# Side-chain replacements in a minibinder against a TonB C-terminal domain-containing protein

The target is a TonB C-terminal domain-containing protein from Flavobacterium.

Target sequence: MKLIKSNLLLLIAFFSVVSCQYFEKKEPNKEDLLKKELSKINWNTVDEYPSITECESITDKELKKECFFQVLTKNIYEKIATDTVRKLLPRLDSLKIRIIIHPDSKVDFSTILPSSALDPEYTDSILRSKLINFPTIEPAIKRGMKVKSEFFIPIKIK

Starting binder sequence: ELEEILKLIELFDRYAAVNLQGEYLGPSFRSELEKYPEVREELKEINPELVDEAFDIVEKYLEEQQ

The predicted pose of the binder on its target:
């Protein structure tokens, strides 16, 4: 009885000493505190992915996300991987399309071209002109807010 | 101080493009956010003297996550 109670007091004192020593030794500087706060932010994910009408009926989150990427890629591909574009940009084999979906549902397109691309401003202008009438996309949701999101879609022209 | 830097970070979270494919455009982070007039106004309202430090902290953190 006394021995068991003495061991419990030692365990409590041990936890108290370790906690105090840990606290006293670890004076958090400004950067460490800010890194903790930054780690609470999910910089690389959202609660709800952006939404295209074709995918609205899907209830499974992962399948709906896959549908979004497939439909997005298909719509971009159909508008830019055309014979007209191949004639205007005969040396372009592939690229990435950068898409920004804004909280107000505006969509911005730009091109990420291979380093061998000859005329990036002209190429970007041509390809963006083909994307003007893009289907409506609802923005991603994060902690109940509409948030800006960004995607890079590889497109093979040839 | 620290509270104001945290307000700046919350602003960055709202307007930073979330890269849902794991590709981050590290050196362009600040220039992408500062394109927005509303971001530029909120930076001034919070504390313009801390803006450089807040961006440096976030950019350094995001580089470490790569």
């Amino acid at each position: 009885m006394k021995l068991i109670k003495s061991n419990l007091l030692l365990l409590i004192a041990f936890f108290s000493v370790v906690s105090c020593q840990y606290f006293e030794k670890k004076e958090p500087n400004k950067e460490d505190l800010l890194k903790k706060e930054l780690s609470k932010i999910n910089w690389n994910t959202v609660d709800e992915y952006p939404s295209i009408t074709e995918c609205e009926s899907i209830t499974d989150k992962e399948l709906k996300k896959e549908c979004f990427f497939q439909v997005l890629t298909k719509n971009i591909y159909e508008k830019i991987a055309t014979d007209t574009v191949r004639k205007l940009l005969p040396r372009l084999d592939s690229l990435k399309i950068r898409i920004i979906i804004h909280p107000d549902s505006k969509v911005d397109f730009s091109t990420i071209l291979p380093s061998s691309a000859l005329d990036p401003e002209y190429t970007d202008s041509i390809l963006r002109s083909k994307l003007i009438n893009f289907p409506t996309i609802e923005p991603a949701i994060k902690r109940g807010m509409k948030v800006k999101s960004e995607f890079f879609i590889p497109i093979k022209i040839k | 101080e620290l509270e104001e830097i945290l307000k700046l970070i919350e602003l960055f979270d709202r307007y930073a493009a979330v890269n849902l494919q794991g590709e981050y455009l590290g050196p362009s982070f600040r220039s992408e956010l500062e394109k927005y007039p509303e971001v530029r106004e909120e930076l001034k309202e919070i504390n313009p003297e801390l803006v450089d430090e807040a961006f440096d902290i976030v950019e350094k953190y995001l580089e470490e996550q790569q």

All structures and outcomes described here come from computation, and none has been measured in an experiment.

## Trial 1: Gln21Asn

Binder Gln21 sits in a loop, touching target Phe69, Phe151 and Phe152 and hydrogen bonding to the Phe152 backbone. With asparagine in its place, predicted affinity is essentially unchanged, and the starting sequence remains the working design.

Asn21 loses Phe69 but keeps the other contacts, including the hydrogen bond. An amide that is one carbon shorter can apparently do much the same job.

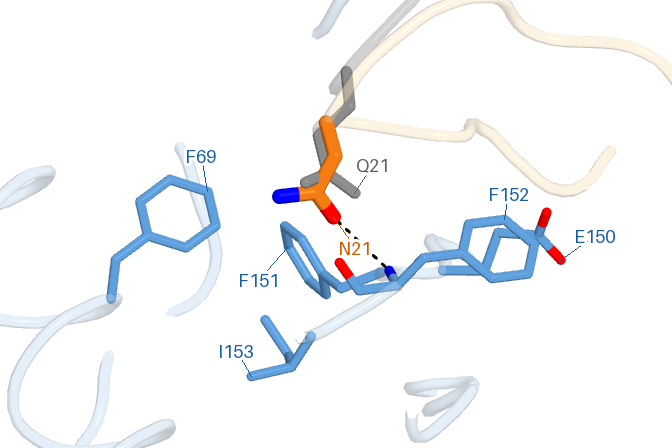
Gln21Asn near target Phe69, Phe151 and Phe152, with the old side chain in gray, the new one in orange and target residues in blue. Each close-up shows one of several predicted models, with close polar atoms joined by dashes; the discussion ignores those that don't recur across predictions.

## Trial 2: Glu53Tyr

Glu53, in the binder's fourth helix, forms a salt bridge with target Lys30. Replacing it with tyrosine is expected to enhance affinity, and the variant becomes the working design.

Tyr53 lies against target Glu31, Leu34 and Lys35 and hydrogen bonds to Lys35. Nearby, binder Ile5 gains contacts with the same target helix, while binder Leu2, Leu6 and Tyr61 lose some. The broad ring probably buries enough surface to outweigh the lost salt bridge.

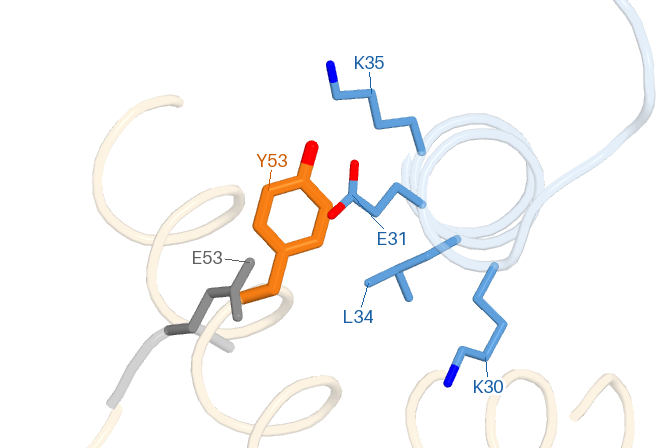
Glu53Tyr beside target Lys30, Glu31, Leu34 and Lys35.

## Trial 3: Val18Gln

Glutamine replaces binder Val18, a loop residue that touches target Asn44 and Val46 and shares a backbone hydrogen bond with target Lys148. Predicted affinity decreases sharply, so valine stays.

The variant cannot be placed reliably on the target, leaving its contacts unknown. Valine's branched side chain favors an extended backbone, so it may help hold the loop in shape for pairing with the target strand.

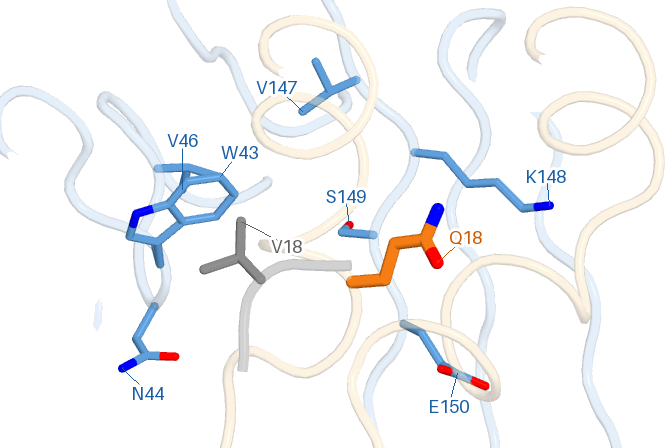
Val18Gln among target residues including Asn44, Val46, Lys148 and Glu150.

## Trial 4: Arg14Asn

In the binder's first helix, Arg14 rests against target Pro103 and makes a backbone hydrogen bond with target Lys148. The asparagine variant is predicted to bind more weakly and is set aside.

Asn14 gives up those contacts and hydrogen bonds to target Arg143. The new bond seems not to compensate, perhaps because the short side chain lacks arginine's reach and supports a helix less well.

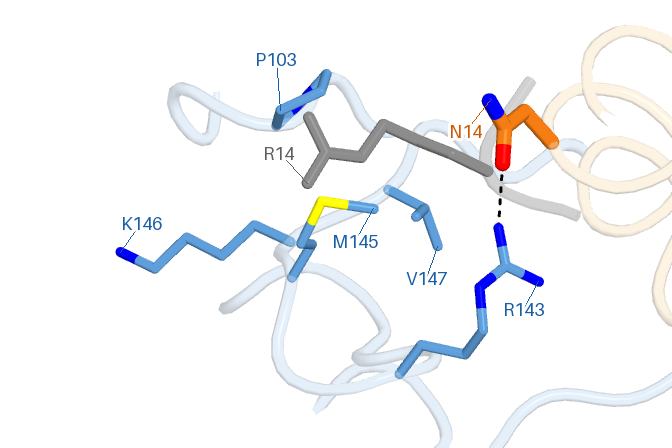
Arg14Asn with target Pro103, Arg143, Met145 and Val147.

## Trial 5: Tyr15Leu

The neighboring binder residue, Tyr15, also touches target Pro103. Putting leucine here is expected to reduce affinity, and the working design keeps tyrosine.

Leu15 makes no lasting contact with the target, and binder Arg14 loses Pro103 as well. The aromatic ring may both reach the target and help position the surrounding helix, roles that a smaller hydrophobic residue need not fill.

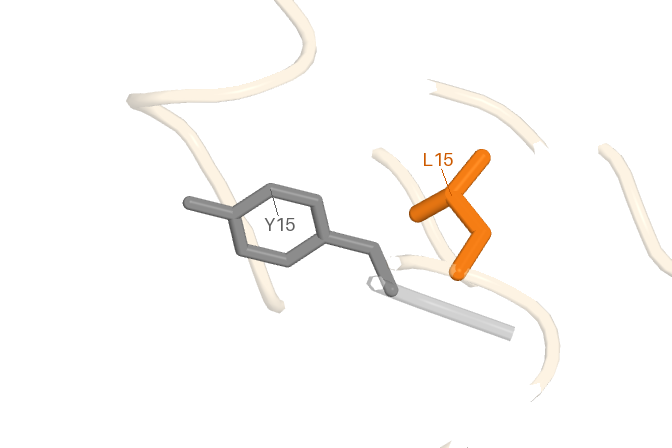
Tyr15Leu, with the old binder superimposed on the new pose and no target residue near enough to show.

## Trial 6: Glu23Ile

Binder Glu23, a loop residue lying against target Phe152, becomes isoleucine. Predicted affinity decreases, and the replacement is dropped.

No dependable model of the complex emerges, so contacts cannot explain the result. One possibility is that the site is partly exposed to water and suits a flexible, charged side chain despite its aromatic neighbor.

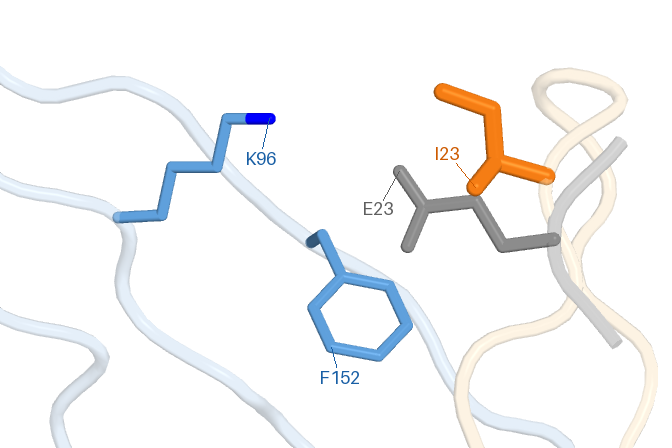
Glu23Ile alongside target Lys96 and Phe152.

## Trial 7: Ile5Met

Ile5, in the binder's first helix, touches target Lys30, Leu33, Leu34 and Glu37. With methionine here, the binder is predicted to bind more weakly, so the working design is unchanged.

Met5 keeps these contacts except Glu37. Binder Ile9 also loses target Leu38, and binder Tyr53 loses its hydrogen bond to target Lys35. Methionine's long, flexible chain may be more costly to fix in place and may unsettle its neighbors.

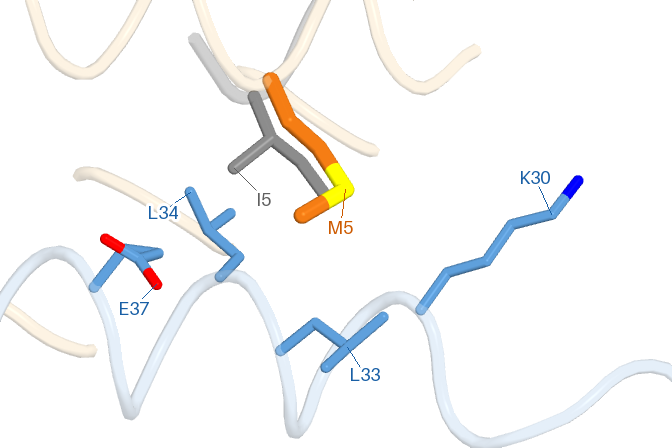
Ile5Met facing target Lys30, Leu33, Leu34 and Glu37.

## Trial 8: Gln21Leu

In the working design, binder Gln21 touches target Phe151 and Phe152 and hydrogen bonds to the latter's backbone. Leucine at this position is expected to reduce affinity and is not adopted.

Leu21 has no persistent target contact, and binder Leu20 loses target Thr45. Asparagine keeps the hydrogen bond and is tolerated, whereas leucine's side chain cannot form it. Together, these trials suggest that the amide matters more than hydrophobicity, even beside phenylalanines.

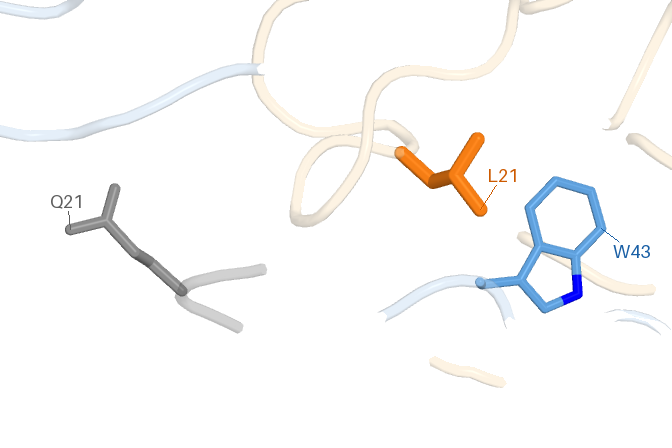
Gln21Leu and target Trp43, with the old binder overlaid on the new pose.

## Trial 9: Ile5Leu

Binder Ile5, still against target Lys30, Leu33, Leu34 and Glu37, is exchanged for its isomer leucine. Predicted affinity increases greatly, and the working design now carries Ile5Leu/Glu53Tyr.

Leu5 touches only Leu34, which binder Ile9 now reaches too. Farther along the binder, Asp13 gains a backbone hydrogen bond with target Lys142, and Ala17 meets target Thr45. Meanwhile, binder Ile9 loses target Leu38 and Ile41, and binder Phe12 loses Leu38.

Leucine branches farther from the backbone than isoleucine and is less flexible than methionine, which may let the whole helix seat better. A residue can evidently touch less of the target and still improve the prediction.

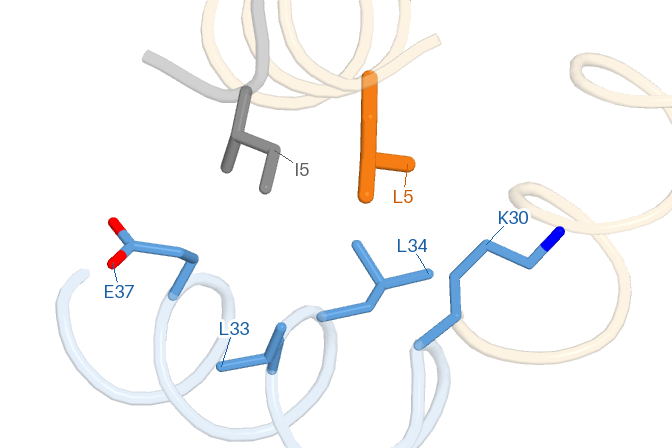
Ile5Leu next to target Lys30, Leu33, Leu34 and Glu37.

## Trial 10: Leu62Glu

Leu62, in the binder's fourth helix, leans on target Trp43. The glutamate variant is predicted to bind far more weakly, so leucine is retained.

How this variant would sit on the target is uncertain. A likely cost is that a carboxylate, which prefers to remain hydrated, replaces a nonpolar surface against the tryptophan ring.

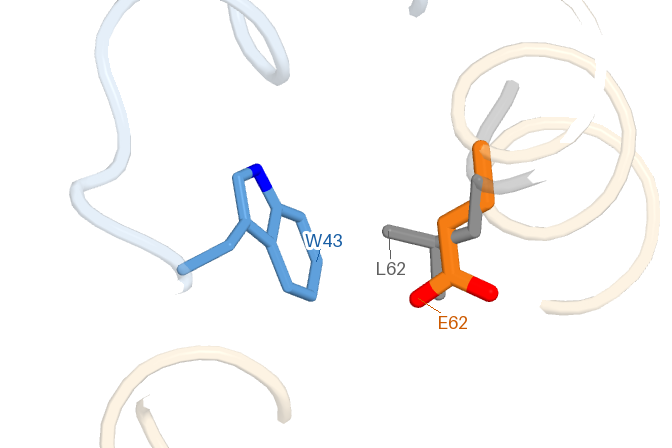
Leu62Glu beside target Trp43, with the variant superimposed on the earlier design's pose.

## Trial 11: Tyr24Ser

Serine replaces binder Tyr24, a loop residue that contacts target Lys96, Ile112 and Phe152. This is expected to reduce affinity substantially, and tyrosine stays.

Ser24 finds no stable partner on the target, and binder Glu23 loses its salt bridge to target Lys96. Both side chains carry a hydroxyl, so the loss probably reflects the reach and packing surface of the ring.

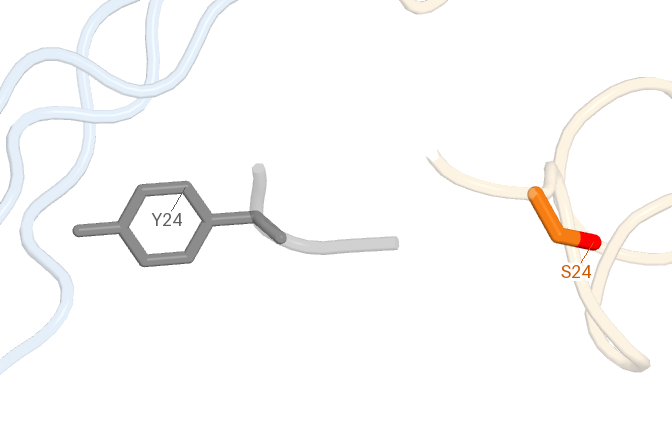
Tyr24Ser, with the old binder placed on the new pose and no target residue within drawing distance.

## Trial 12: Arg14His

Binder Arg14 now only grazes target Met145 and Val147. When it becomes histidine, predicted affinity decreases steeply, and the variant is discarded.

There is no trustworthy pose to inspect, and arginine's faint contacts do not explain so large a loss. Histidine, like asparagine, is shorter, less favorable in a helix and mostly uncharged at neutral pH. Any of these differences could matter.

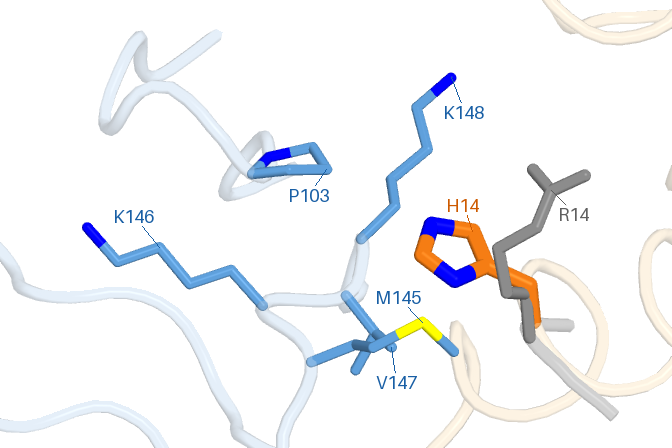
Arg14His near target Pro103, Met145, Val147 and Lys148.

## Trial 13: Glu64Asp

Glu64, in the binder's fourth helix, just brushes target Lys35. Shortening it to aspartate leaves predicted affinity about the same, and the working design keeps glutamate.

Asp64 makes no consistent target contact. The charge is preserved and the original contact is marginal, so there is probably little to lose.

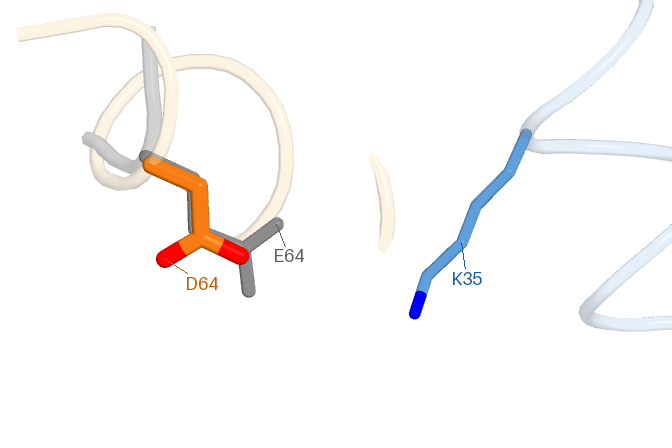
Glu64Asp with target Lys35.

## Trial 14: Ala17Glu

Binder Ala17 lies in the loop after the first helix, against target Thr45. With glutamate here, the design is predicted to bind much more weakly, so alanine remains.

The variant's position on the target is unresolved. A plausible explanation is that a space suited to a methyl group cannot take a longer, charged side chain without displacing the loop.

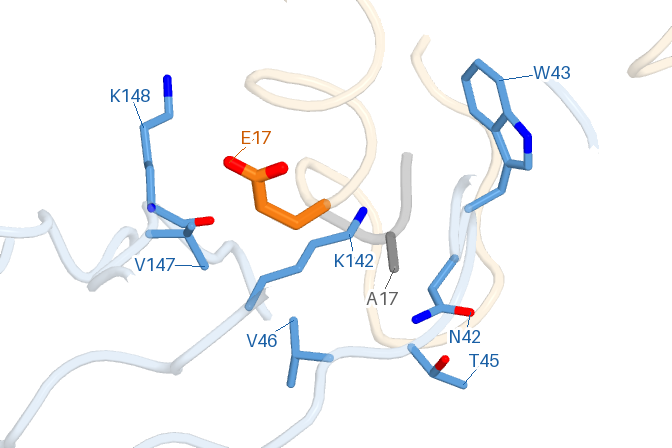
Ala17Glu amid target Trp43, Thr45, Val46, Lys142 and Lys148.

## Trial 15: Glu38Pro

Glu38, in the binder's third helix, forms a salt bridge with target Lys148. Replacing it with proline is expected to reduce affinity greatly, and the change is not kept.

Pro38 has no sustained target contact, and the binder shifts. Its first helix gains some contacts but loses others, including that of binder Tyr15 with target Lys148. Proline removes the charge and also constrains the backbone, and this trial cannot separate those possible causes.

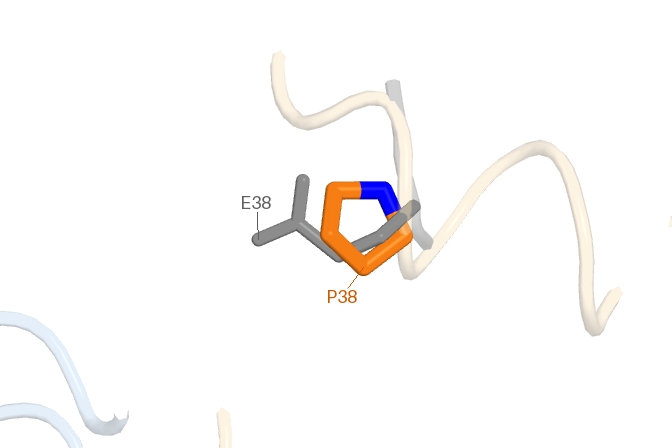
Glu38Pro, with the old binder aligned to the new pose and no target residue close enough to appear.

## Trial 16: Asp13Trp

Asp13, in the binder's first helix, touches target Ile41, forms salt bridges with target Lys142 and Arg143, and makes a backbone hydrogen bond with Lys142. With tryptophan in its place, predicted affinity decreases markedly, so aspartate stays.

Trp13 lies against target Ile41, Trp43, Lys142 and Arg143, but the salt bridges and hydrogen bond disappear and the binder moves. The added bulk apparently cannot substitute for a small acid matched to this positive patch.

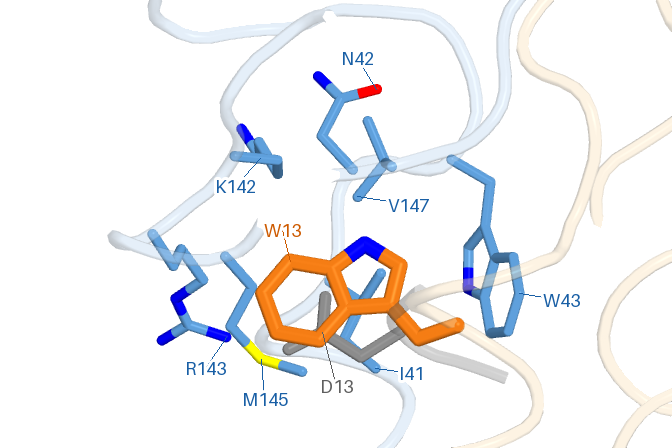
Asp13Trp among target Ile41, Trp43, Lys142 and Arg143.

## The resulting design: Ile5Leu/Glu53Tyr

The best design overall carries Ile5Leu/Glu53Tyr. It is predicted to bind far more tightly than the starting design, and its interface is modelled with confidence.

Final binder sequence: ELEELLKLIELFDRYAAVNLQGEYLGPSFRSELEKYPEVREELKEINPELVDYAFDIVEKYLEEQQ

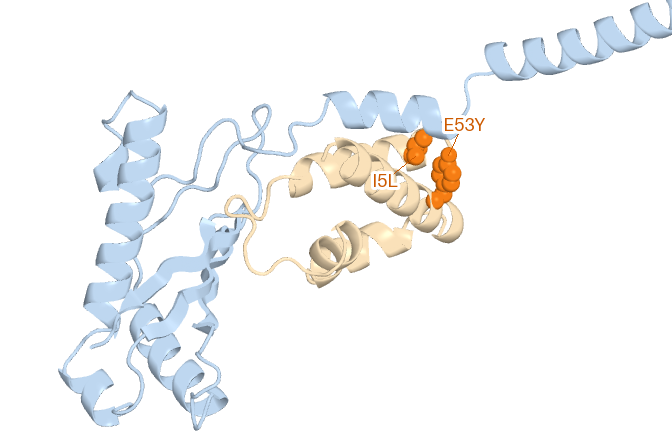
The whole final complex, with the target in pale blue, the binder in pale orange and the Ile5Leu/Glu53Tyr side chains as orange spheres.

## What this target wants from a binder

Along the target helix around Leu34, the predictions favor well-shaped packing: leucine over isoleucine or methionine at binder position 5, and tyrosine over glutamate at 53. In the final model, Tyr53 touches target Lys30 and Glu31 and hydrogen bonds to the Glu31 backbone. Target Trp43 appears to prefer nonpolar partners. Binder Ala16, Phe29, Val58, Tyr61 and Leu62 all touch it, though only Leu62 is tested here.

In the binder loop that runs along target Lys148 to Phe152, the predictions favor a small alanine at 17, valine at 18, an amide at 21, glutamate at 23 and tyrosine at 24. Binder Leu20, also untested, adds hydrophobic packing. Elsewhere on the binder, they favor acids facing positive charges, with Asp13 at target Lys142 and Arg143 and Glu38 at target Lys148, along with keeping Arg14 and Tyr15.

The predictions argue against putting glutamate at binder positions 17 or 62, trading the polar groups at 13, 21 or 23 for hydrophobic ones, shrinking Tyr15 or Tyr24, and placing proline at 38.